# Recognizing the loops and strands of an Erysiphe DRBM domain

The target, a DRBM domain-containing protein from Erysiphe, presents a chemically mixed surface. An exposed tyrosine and tryptophan lie near small hydrophobic side chains, backbone groups and charged residues. A binder must cover the nonpolar parts while replacing the hydrogen bonds that polar groups give up when water leaves. Here the binder is an antibody Fv. All structures and effects on binding come from modeling, and none has been tested by experiment.

Target sequence: MGVKQGKLRDLCFRRQWALPKYSVAPCYSGFICTLAVAGQEFSGLWAETDEEAKENAAEKALKDLV

Starting Fv: VH: EVKLQESGPGLVAPSQSLSITCTVSGFSLTSYAVNWVRQPPGKGLEWLGMIRTSGSTDYNSALKSRLSISKDNSKSQVFLKMNSLQTDDTARYYCAREKKTDQGALIDYWGQGTSVTVSS VL: DIELTQSPASLAVSLGQRATISCRASKSLSLFGINLLFWYQQKPGQPPKLLIYLASNRASGVPDRFWGSGSGTDFTLNIHPVEEEDAATYYCQHMYEIPSTFGAGTKLEIK

Structure prediction before any mutation:
């Protein structure tokens, strides 16, 4: 589990939100990830691996929610 | 300034191998992937394959058995090798930079291309 | 592989008029609401130049007389008003999956 994904999970525990739901899909030579948390949807930077794409989506959510 | 420059043999006999070097400057191959595209004279563009920042590759399935893409990050060079050339492999060969965005990848800079003629 | 069908193959347009170029994909290019379709301009003796990314966004330095529209499988590139310097061949490309493919091109000539 990446650092940003862990931080987002911890934020959800503190705010008593449901855990984030990640949706990742292949896109050309890499992956795009969106995630749903706190009734909102976030899209992260495209990445060459699915784990990096998830981390990017978590980073976007953290910036916008905090 | 971002720049890509292809260097190749110009003329190649049928059944021989093609080697093209793409030399990049203004960016790091550890941060950007590179795509290869060719264009036969007077015709359209054909995607050949790509190499990721990690060094992993993907190829056009029609050409996969004949293509190899590799790179040397420290020399800022990407290499295209194609075996068993035929006359219909005559084309201008381009390398192009692949950029990451929050909505996918895109190709933002192209080299000038290098002309390769396959002729007896 | 995804096929991109461009039409027309060529067109001639008078200065100041509108040019409309179509690109149709054999499969939807939409992913999470993002249309993974790109337009390029290529003048003789030059490499392709990115005009439009993600169906409708102009690349840096591209005049606003170029605009893209469409979604899913049907996309258009519009040029209005057409200027002398727009004489070129225009290609669509998808970056939805491997392999990426290009349309066959549309040659624009100025009358």
């Amino acid at each position: 589990m990446g650092v940003k994904q862990g931080k987002l999970r911890d934020l959800c525990f503190r705010r008593q939100w449901a855990l984030p739901k990640y949706s990742v899909a292949p896109c050309y030579s890499g992956f795009i990830c969106t995630l749903a948390v706190a009734g909102q949807e976030f899209s992260g930077l495209w990445a060459e691996t699915d784990e990096e794409a998830k981390e990017n989506a978590a980073e976007k959510a953290l910036k916008d929610l905090v | 300034e971002v720049k890509l420059q292809e260097s190749g043999p110009g003329l190649v006999a049928p059944s021989q191998s093609l080697s093209i070097t793409c030399t990049v400057s203004g960016f790091s191959l550890t941060s950007y992937a590179v795509n290869w595209v060719r264009q036969p004279p007077g015709k359209g563009l054909e995607w050949l394959g790509m190499i990721r920042t990690s060094g992993s590759t993907d190829y056009n399935s029609a050409l996969k058995s004949r293509l190899s893409i590799s790179k040397d990050n420290s020399k800022s060079q990407v290499f295209l090798k194609m075996n068993s050339l035929q006359t219909d492999d005559t084309a201008r060969y381009y390398c192009a930079r692949e950029k990451k965005t929050d909505q996918g990848a895109l190709i933002d800079y192209w080299g000038q291309g290098t002309s390769v003629t396959v002729s007896s | 592989d995804i096929e991109l069908t461009q039409s027309p193959a060529s067109l001639a347009v008078s200065l100041g008029q509108r040019a409309t170029i179509s690109c149709r994909a054999s499969k939807s290019l939409s992913l999470f609401g993002i249309n993974l379709l790109f337009w390029y301009q290529q003048k003789p003796g030059q490499p392709p130049k990115l005009l439009i990314y993600l169906a409708s966004n102009r690349a840096s330095g591209v005049p606003d007389r170029f605009w893209g529209s469409g979604s899913g499988t049907d996309f258009t590139l519009n040029i209005h008003p057409v200027e002398e310097e727009d004489a070129a061949t225009y290609y669509c490309q998808h970056m939805y999956e491997i392999p990426s493919t290009f349309g066959a091109g549309t040659k624009l000539e100025i009358k």

HC and LC mark the antibody's heavy and light chains, each numbered sequentially, and residues without a prefix belong to the target. At the start, both chains surround the loop residue Tyr28. The heavy chain also reaches Trp46 and Glu48, while CDR-L1 covers the strand surface around Ala25 and Ile32. Each variant is built on the running best and compared with it.

## HC A105V

Against the target, the HC A105V form is predicted to perform better than the starting design. HC Ala105, in CDR-H3, touches only Trp46. Valine keeps that contact and extends to Tyr28, while HC Lys100 gains packing against Leu45. A small branched hydrocarbon probably fills the space between the aromatic rings more completely than a methyl group. The mutation is carried forward.

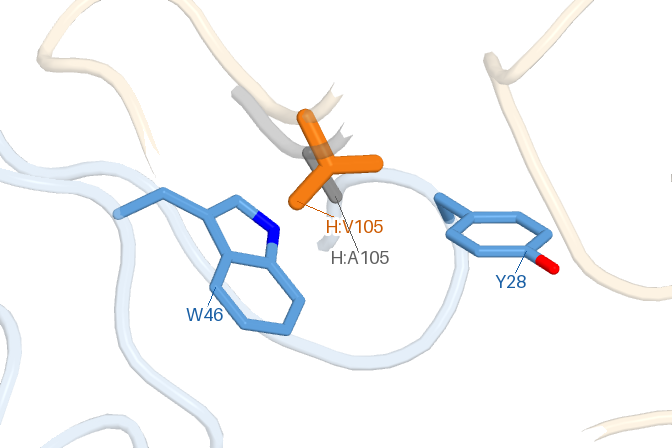
HC A105V with target Tyr28 and Trp46, showing the old side chain in gray, the new in orange and the target's residues in blue. These views use one predicted model apiece and draw its polar contacts as dashes; the text counts only contacts that most of the models share.

## LC L31W

In the model, LC L31W appears to compromise binding severely. LC Leu31, in CDR-L1, rests against Ala25, Cys27 and Ile32. Tryptophan retains these partners and adds a hydrogen bond to the Pro26 backbone. However, neighboring LC Phe32 loses Ser23 and Ile32, and HC Glu98 no longer packs against Tyr28. The bulky indole may make its own contacts at the expense of the surrounding fit. Leucine stays.

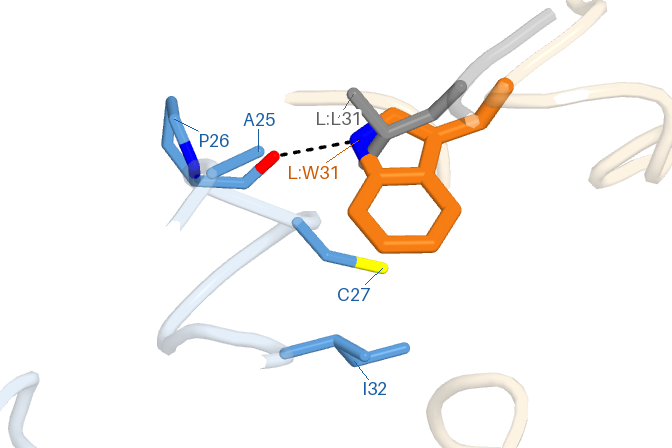
LC L31W beside target Ala25, Pro26, Cys27 and Ile32.

## HC K100R/LC S100A

The binder is altered by HC K100R/LC S100A, and its predicted grip stays much as it was. In CDR-H3, arginine preserves the lysine's packing on Leu45 and Trp46 and adds salt bridges to Glu48 and Glu52. In CDR-L3, alanine touches Tyr28 as serine does, and elsewhere LC Phe32 picks up Val24. Ion pairs must repay the cost of shedding water, which may explain why the pair of mutations brings no net gain. Neither is retained.

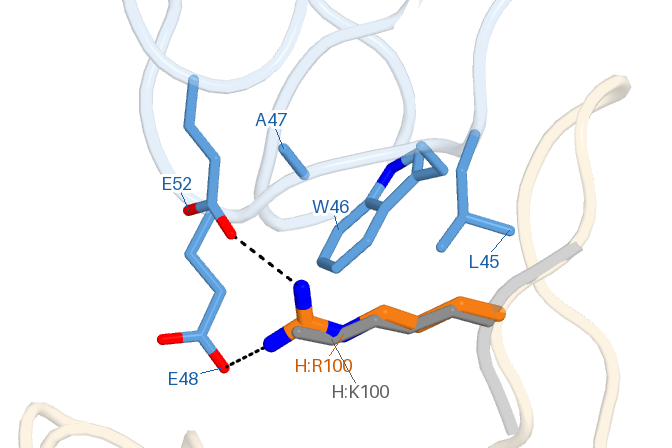
HC K100R near target Leu45, Trp46, Ala47, Glu48 and Glu52.

## HC N35V/T101I

The HC N35V/T101I form is expected to outperform the running best. HC Asn35, in CDR-H1, hydrogen-bonds to Tyr28, whereas valine scarcely reaches the ring, and HC Glu98 now supplies a hydrogen bond to that tyrosine. In CDR-H3, isoleucine maintains the threonine's backbone-to-backbone hydrogen bond with Trp46. Next door, HC Asp102 gains a hydrogen bond to the Leu45 backbone and a salt bridge to Lys60, although LC Leu31 loses Ala25.

The benefit seems to be indirect, perhaps through a better seated CDR-H3, and cannot be assigned to either mutation alone. Both are carried forward.

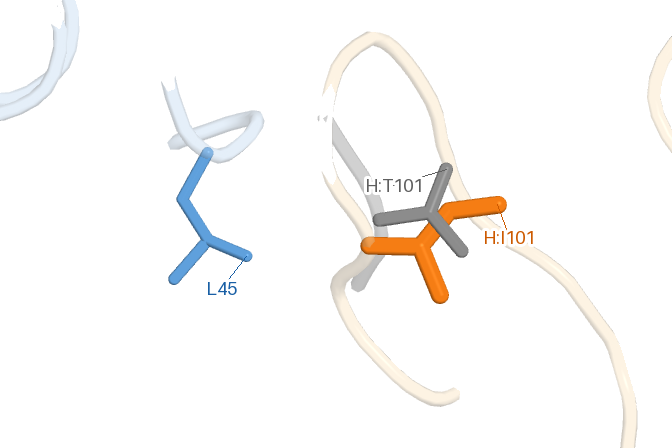
HC T101I alongside target Leu45.

## HC D102Y/LC L31Y

By the calculation, HC D102Y/LC L31Y appears to weaken binding. Tyrosine at HC 102 lies against Gly44, Leu45 and Lys60, but gives up the aspartate's hydrogen bond and salt bridge. HC Gln103 also loses its backbone bond to Gly44. At LC 31, tyrosine adds Ala25 and Pro26 to the leucine's contacts and bonds to the Pro26 backbone, while LC Phe32 loses Val24 and Thr34.

As with tryptophan, a ring at LC 31 coincides with poorer packing by its neighbor, though either mutation could be responsible for the decline. The variant is set aside.

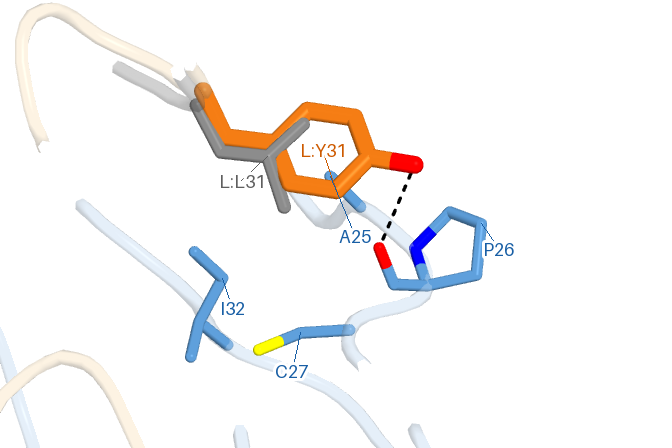
LC L31Y with target Ala25, Pro26, Cys27 and Ile32.

## HC E98F/LC E97F

With HC E98F/LC E97F, the modeled grip loosens greatly. Phenylalanine at HC 98, in CDR-H3, packs against Tyr28 and Trp46 but cannot reproduce the glutamate's hydrogen bond to Tyr28. LC 97, in CDR-L3, only grazes Tyr28 in either form.

The surrounding contacts shift. HC Met50 gains both aromatic residues and HC Arg52 trades packing on Ser29 for a hydrogen bond, while HC Thr53 loses its packing on Glu48 and HC Ile101 its backbone bond to Trp46. This suggests that a ring at HC 98 crowds a site suited to a polar group, although the light-chain mutation may contribute. Both glutamates remain.

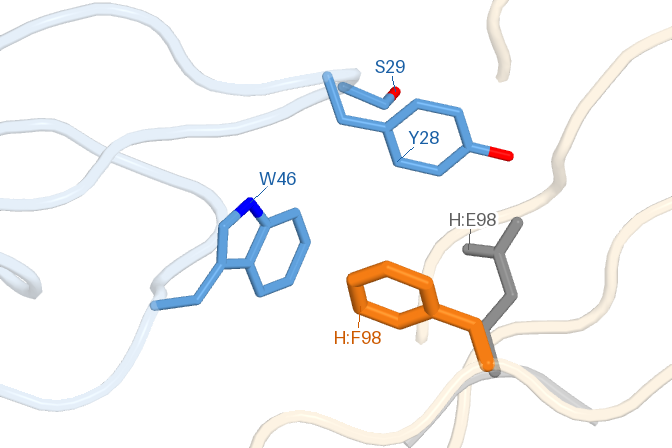
HC E98F among target Tyr28, Ser29 and Trp46.

## HC V35N/T53S

Against the target, the HC V35N/T53S form is computed to do worse than the running best. The restored asparagine hydrogen-bonds to Tyr28 again, and the bond from HC Glu98 disappears, as though they compete for the tyrosine. In CDR-H2, serine keeps the threonine's backbone and side-chain hydrogen bonds to Glu48 but, lacking the methyl group, no longer packs against it. Either difference could account for the loss, and neither mutation is kept.

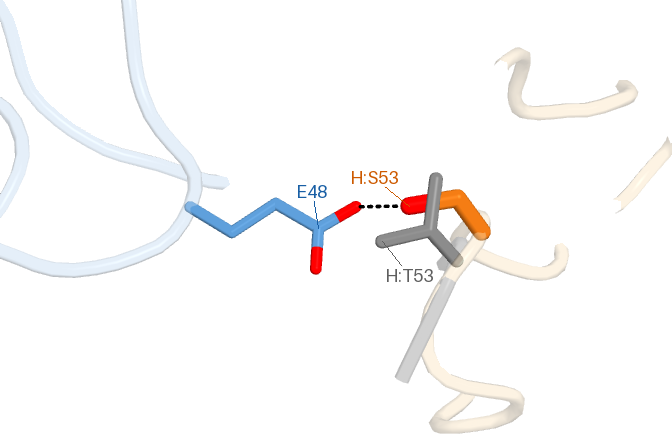
HC T53S facing target Glu48.

## HC M50A/E98F

The prediction is that HC M50A/E98F compromises binding heavily. Shortening HC Met50, in CDR-H2, removes its packing on Ser29 and leaves only a marginal approach to Tyr28. HC Phe98 again contacts Tyr28 and Trp46 without a hydrogen bond. LC Met95 gains a backbone bond to Tyr28, but HC Val105 and LC Ser100 lose that ring, and HC Thr53 stops packing on Glu48.

A smaller side chain nearby does not rescue the design. HC E98F is common to two large declines, which implicates it without isolating it. The running best stands.

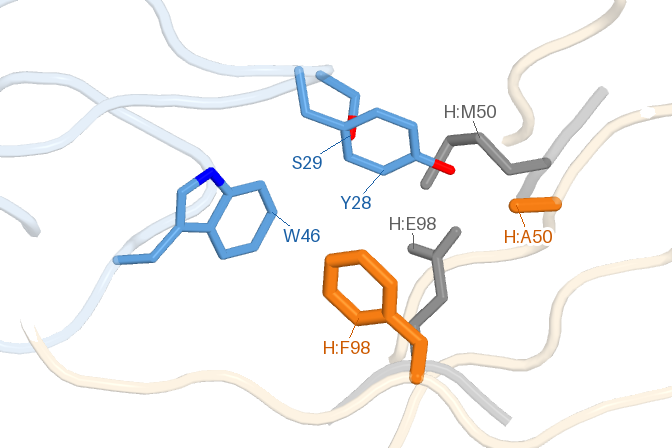
HC M50A/E98F around target Tyr28, Ser29 and Trp46.

## LC M95L

LC M95L leaves the predicted grip essentially unchanged. At this CDR-L3 position, methionine and leucine each pack against Tyr28. They are similar in size and hydrophobicity, and the ring seems indifferent to the difference in branching. Methionine stays in the running best.

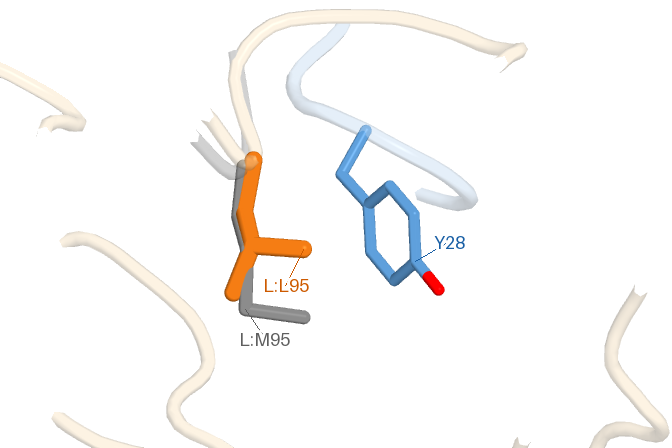
LC M95L against target Tyr28.

## HC S54D

The HC S54D form is predicted to perform on a par with the running best. HC Ser54, in CDR-H2, lies at the fringe of Glu48. Aspartate brings a like charge close to that carboxylate, and HC Asp102 loses its bond to the Leu45 backbone. The absence of a clear penalty suggests that water screens the repulsion at this edge. The mutation is not adopted.

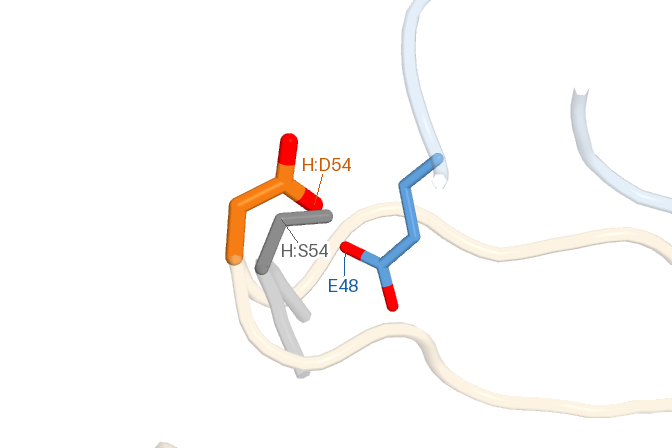
HC S54D close to target Glu48.

## HC S54R/LC I98L

In the model, HC S54R/LC I98L appears to be neutral. Arginine reaches beyond the serine's slight contact with Glu48 to form a salt bridge with the helical residue Glu52. In CDR-L3, leucine covers Tyr28 and Ser29 as isoleucine does. With neither charge making an evident difference, HC 54 looks like a permissive, solvent-exposed position. The running best is unchanged.

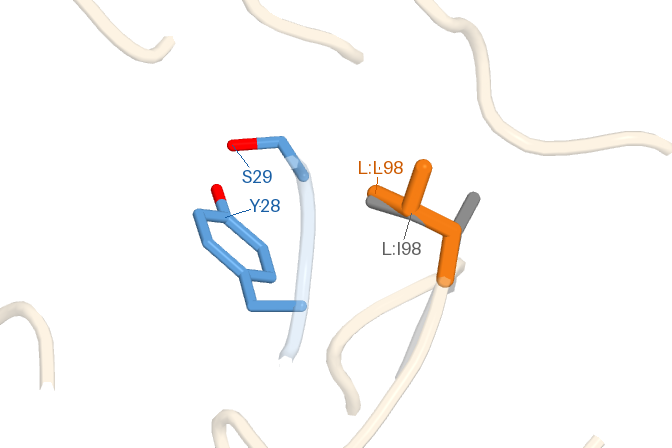
LC I98L next to target Tyr28 and Ser29.

## LC L36Q/M95L

The binder is altered by LC L36Q/M95L, and its predicted grip tightens. Glutamine at LC 36, in CDR-L1, packs on Cys27 just as leucine does, and LC 95 still contacts Tyr28. Because LC M95L alone is neutral on the same background, the gain points to the glutamine, by itself or in concert with LC Leu95. The contacts do not reveal why. Both mutations are carried forward.

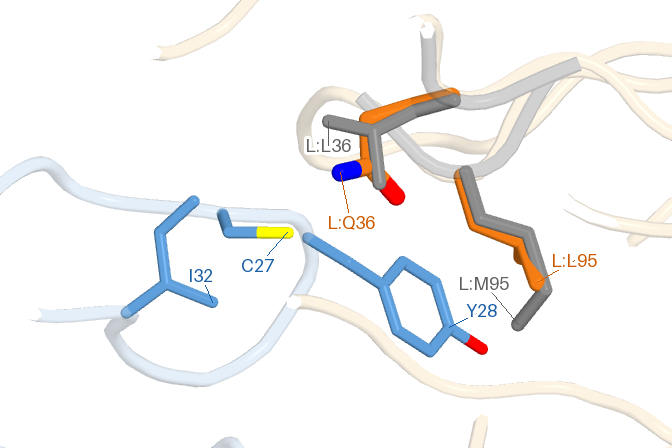
LC L36Q/M95L with target Cys27, Tyr28 and Ile32.

## LC L95F

Against the target, the LC L95F form is expected to match the running best. Phenylalanine takes over the leucine's packing on Tyr28 and finds no new partner. This position apparently accepts hydrophobic side chains of several shapes, with no premium for an aromatic ring. Leucine is retained.

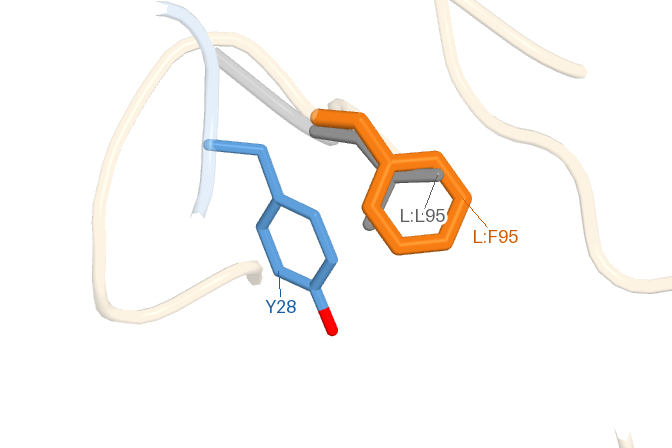
LC L95F beside target Tyr28.

## LC Y96M

LC Y96M appears to have little effect on computed binding. This CDR-L3 residue hydrogen-bonds to Tyr28 from backbone to backbone, which methionine can do as well as tyrosine. That probably explains the tolerance, even though HC Lys100 loses its contact with Leu45. The tyrosine stays.

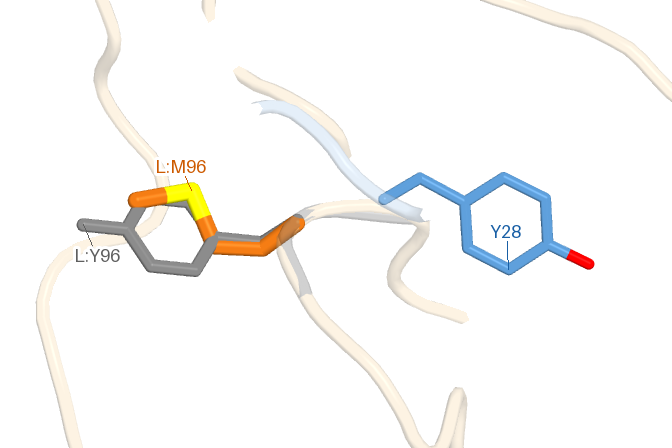
LC Y96M near target Tyr28.

## HC I101T/D102N

After HC I101T/D102N, the modeled grip is about the same. Threonine preserves the backbone bond to Trp46. Asparagine still packs on Gly44, but exchanges the aspartate's links to Leu45 and Lys60 for a hydrogen bond to the Ser43 backbone. HC Gln103 loses its packing on Ser43 and its backbone bond to Gly44. Neither the isoleucine nor the salt bridge therefore seems indispensable, at least with this alternative polar contact available. The variant is not adopted.

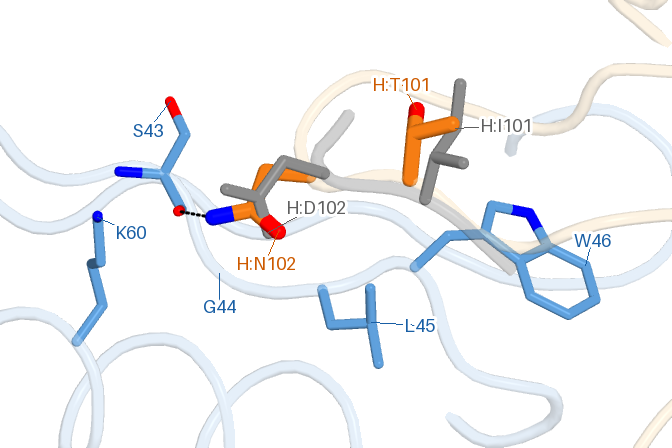
HC I101T/D102N along target Ser43, Gly44, Leu45, Trp46 and Lys60.

## The resulting Fv

The best design overall combines HC N35V/T101I/A105V with LC L36Q/M95L. It is predicted to bind far better than the starting Fv, and its interface is modeled with confidence.

Final Fv: VH: EVKLQESGPGLVAPSQSLSITCTVSGFSLTSYAVVWVRQPPGKGLEWLGMIRTSGSTDYNSALKSRLSISKDNSKSQVFLKMNSLQTDDTARYYCAREKKIDQGVLIDYWGQGTSVTVSS VL: DIELTQSPASLAVSLGQRATISCRASKSLSLFGINQLFWYQQKPGQPPKLLIYLASNRASGVPDRFWGSGSGTDFTLNIHPVEEEDAATYYCQHLYEIPSTFGAGTKLEIK

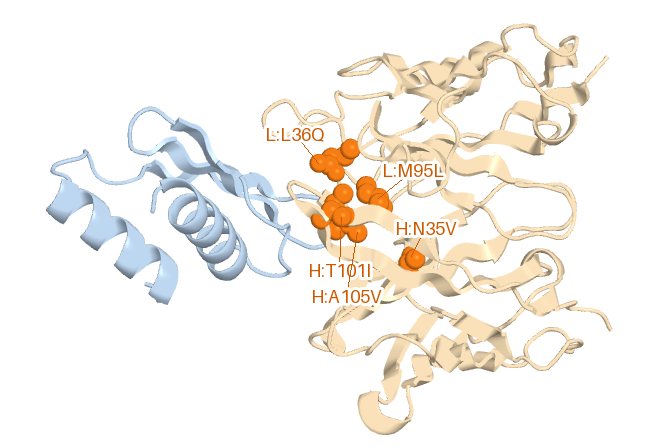
The final complex, with the target in pale blue, the binder in pale orange and side chains that differ from the start as orange spheres.

## What the target asks of a binder

The predictions favor a close enclosure of Tyr28. That means a compact hydrophobe at HC 105 that also reaches Trp46, nonpolar side chains at LC 95 and LC 98, and hydrogen bonds from framework HC Trp47 and from HC Glu98, preferably with valine at HC 35. HC Met50, Arg52 and Thr53 cover Ser29 and Glu48, while LC Leu31 and Phe32 suit the strand surface and LC Gln36 is favored beside Cys27.

At LC 96 and HC 101 the backbone makes the contact, leaving some freedom in the side chain, and HC 102 accepts either aspartate or asparagine. Added salt bridges to Glu48 or Glu52 bring no evident predicted reward. The models argue against large rings at LC 31 and, less directly, at HC 98, where new contacts come with the loss of existing ones nearby.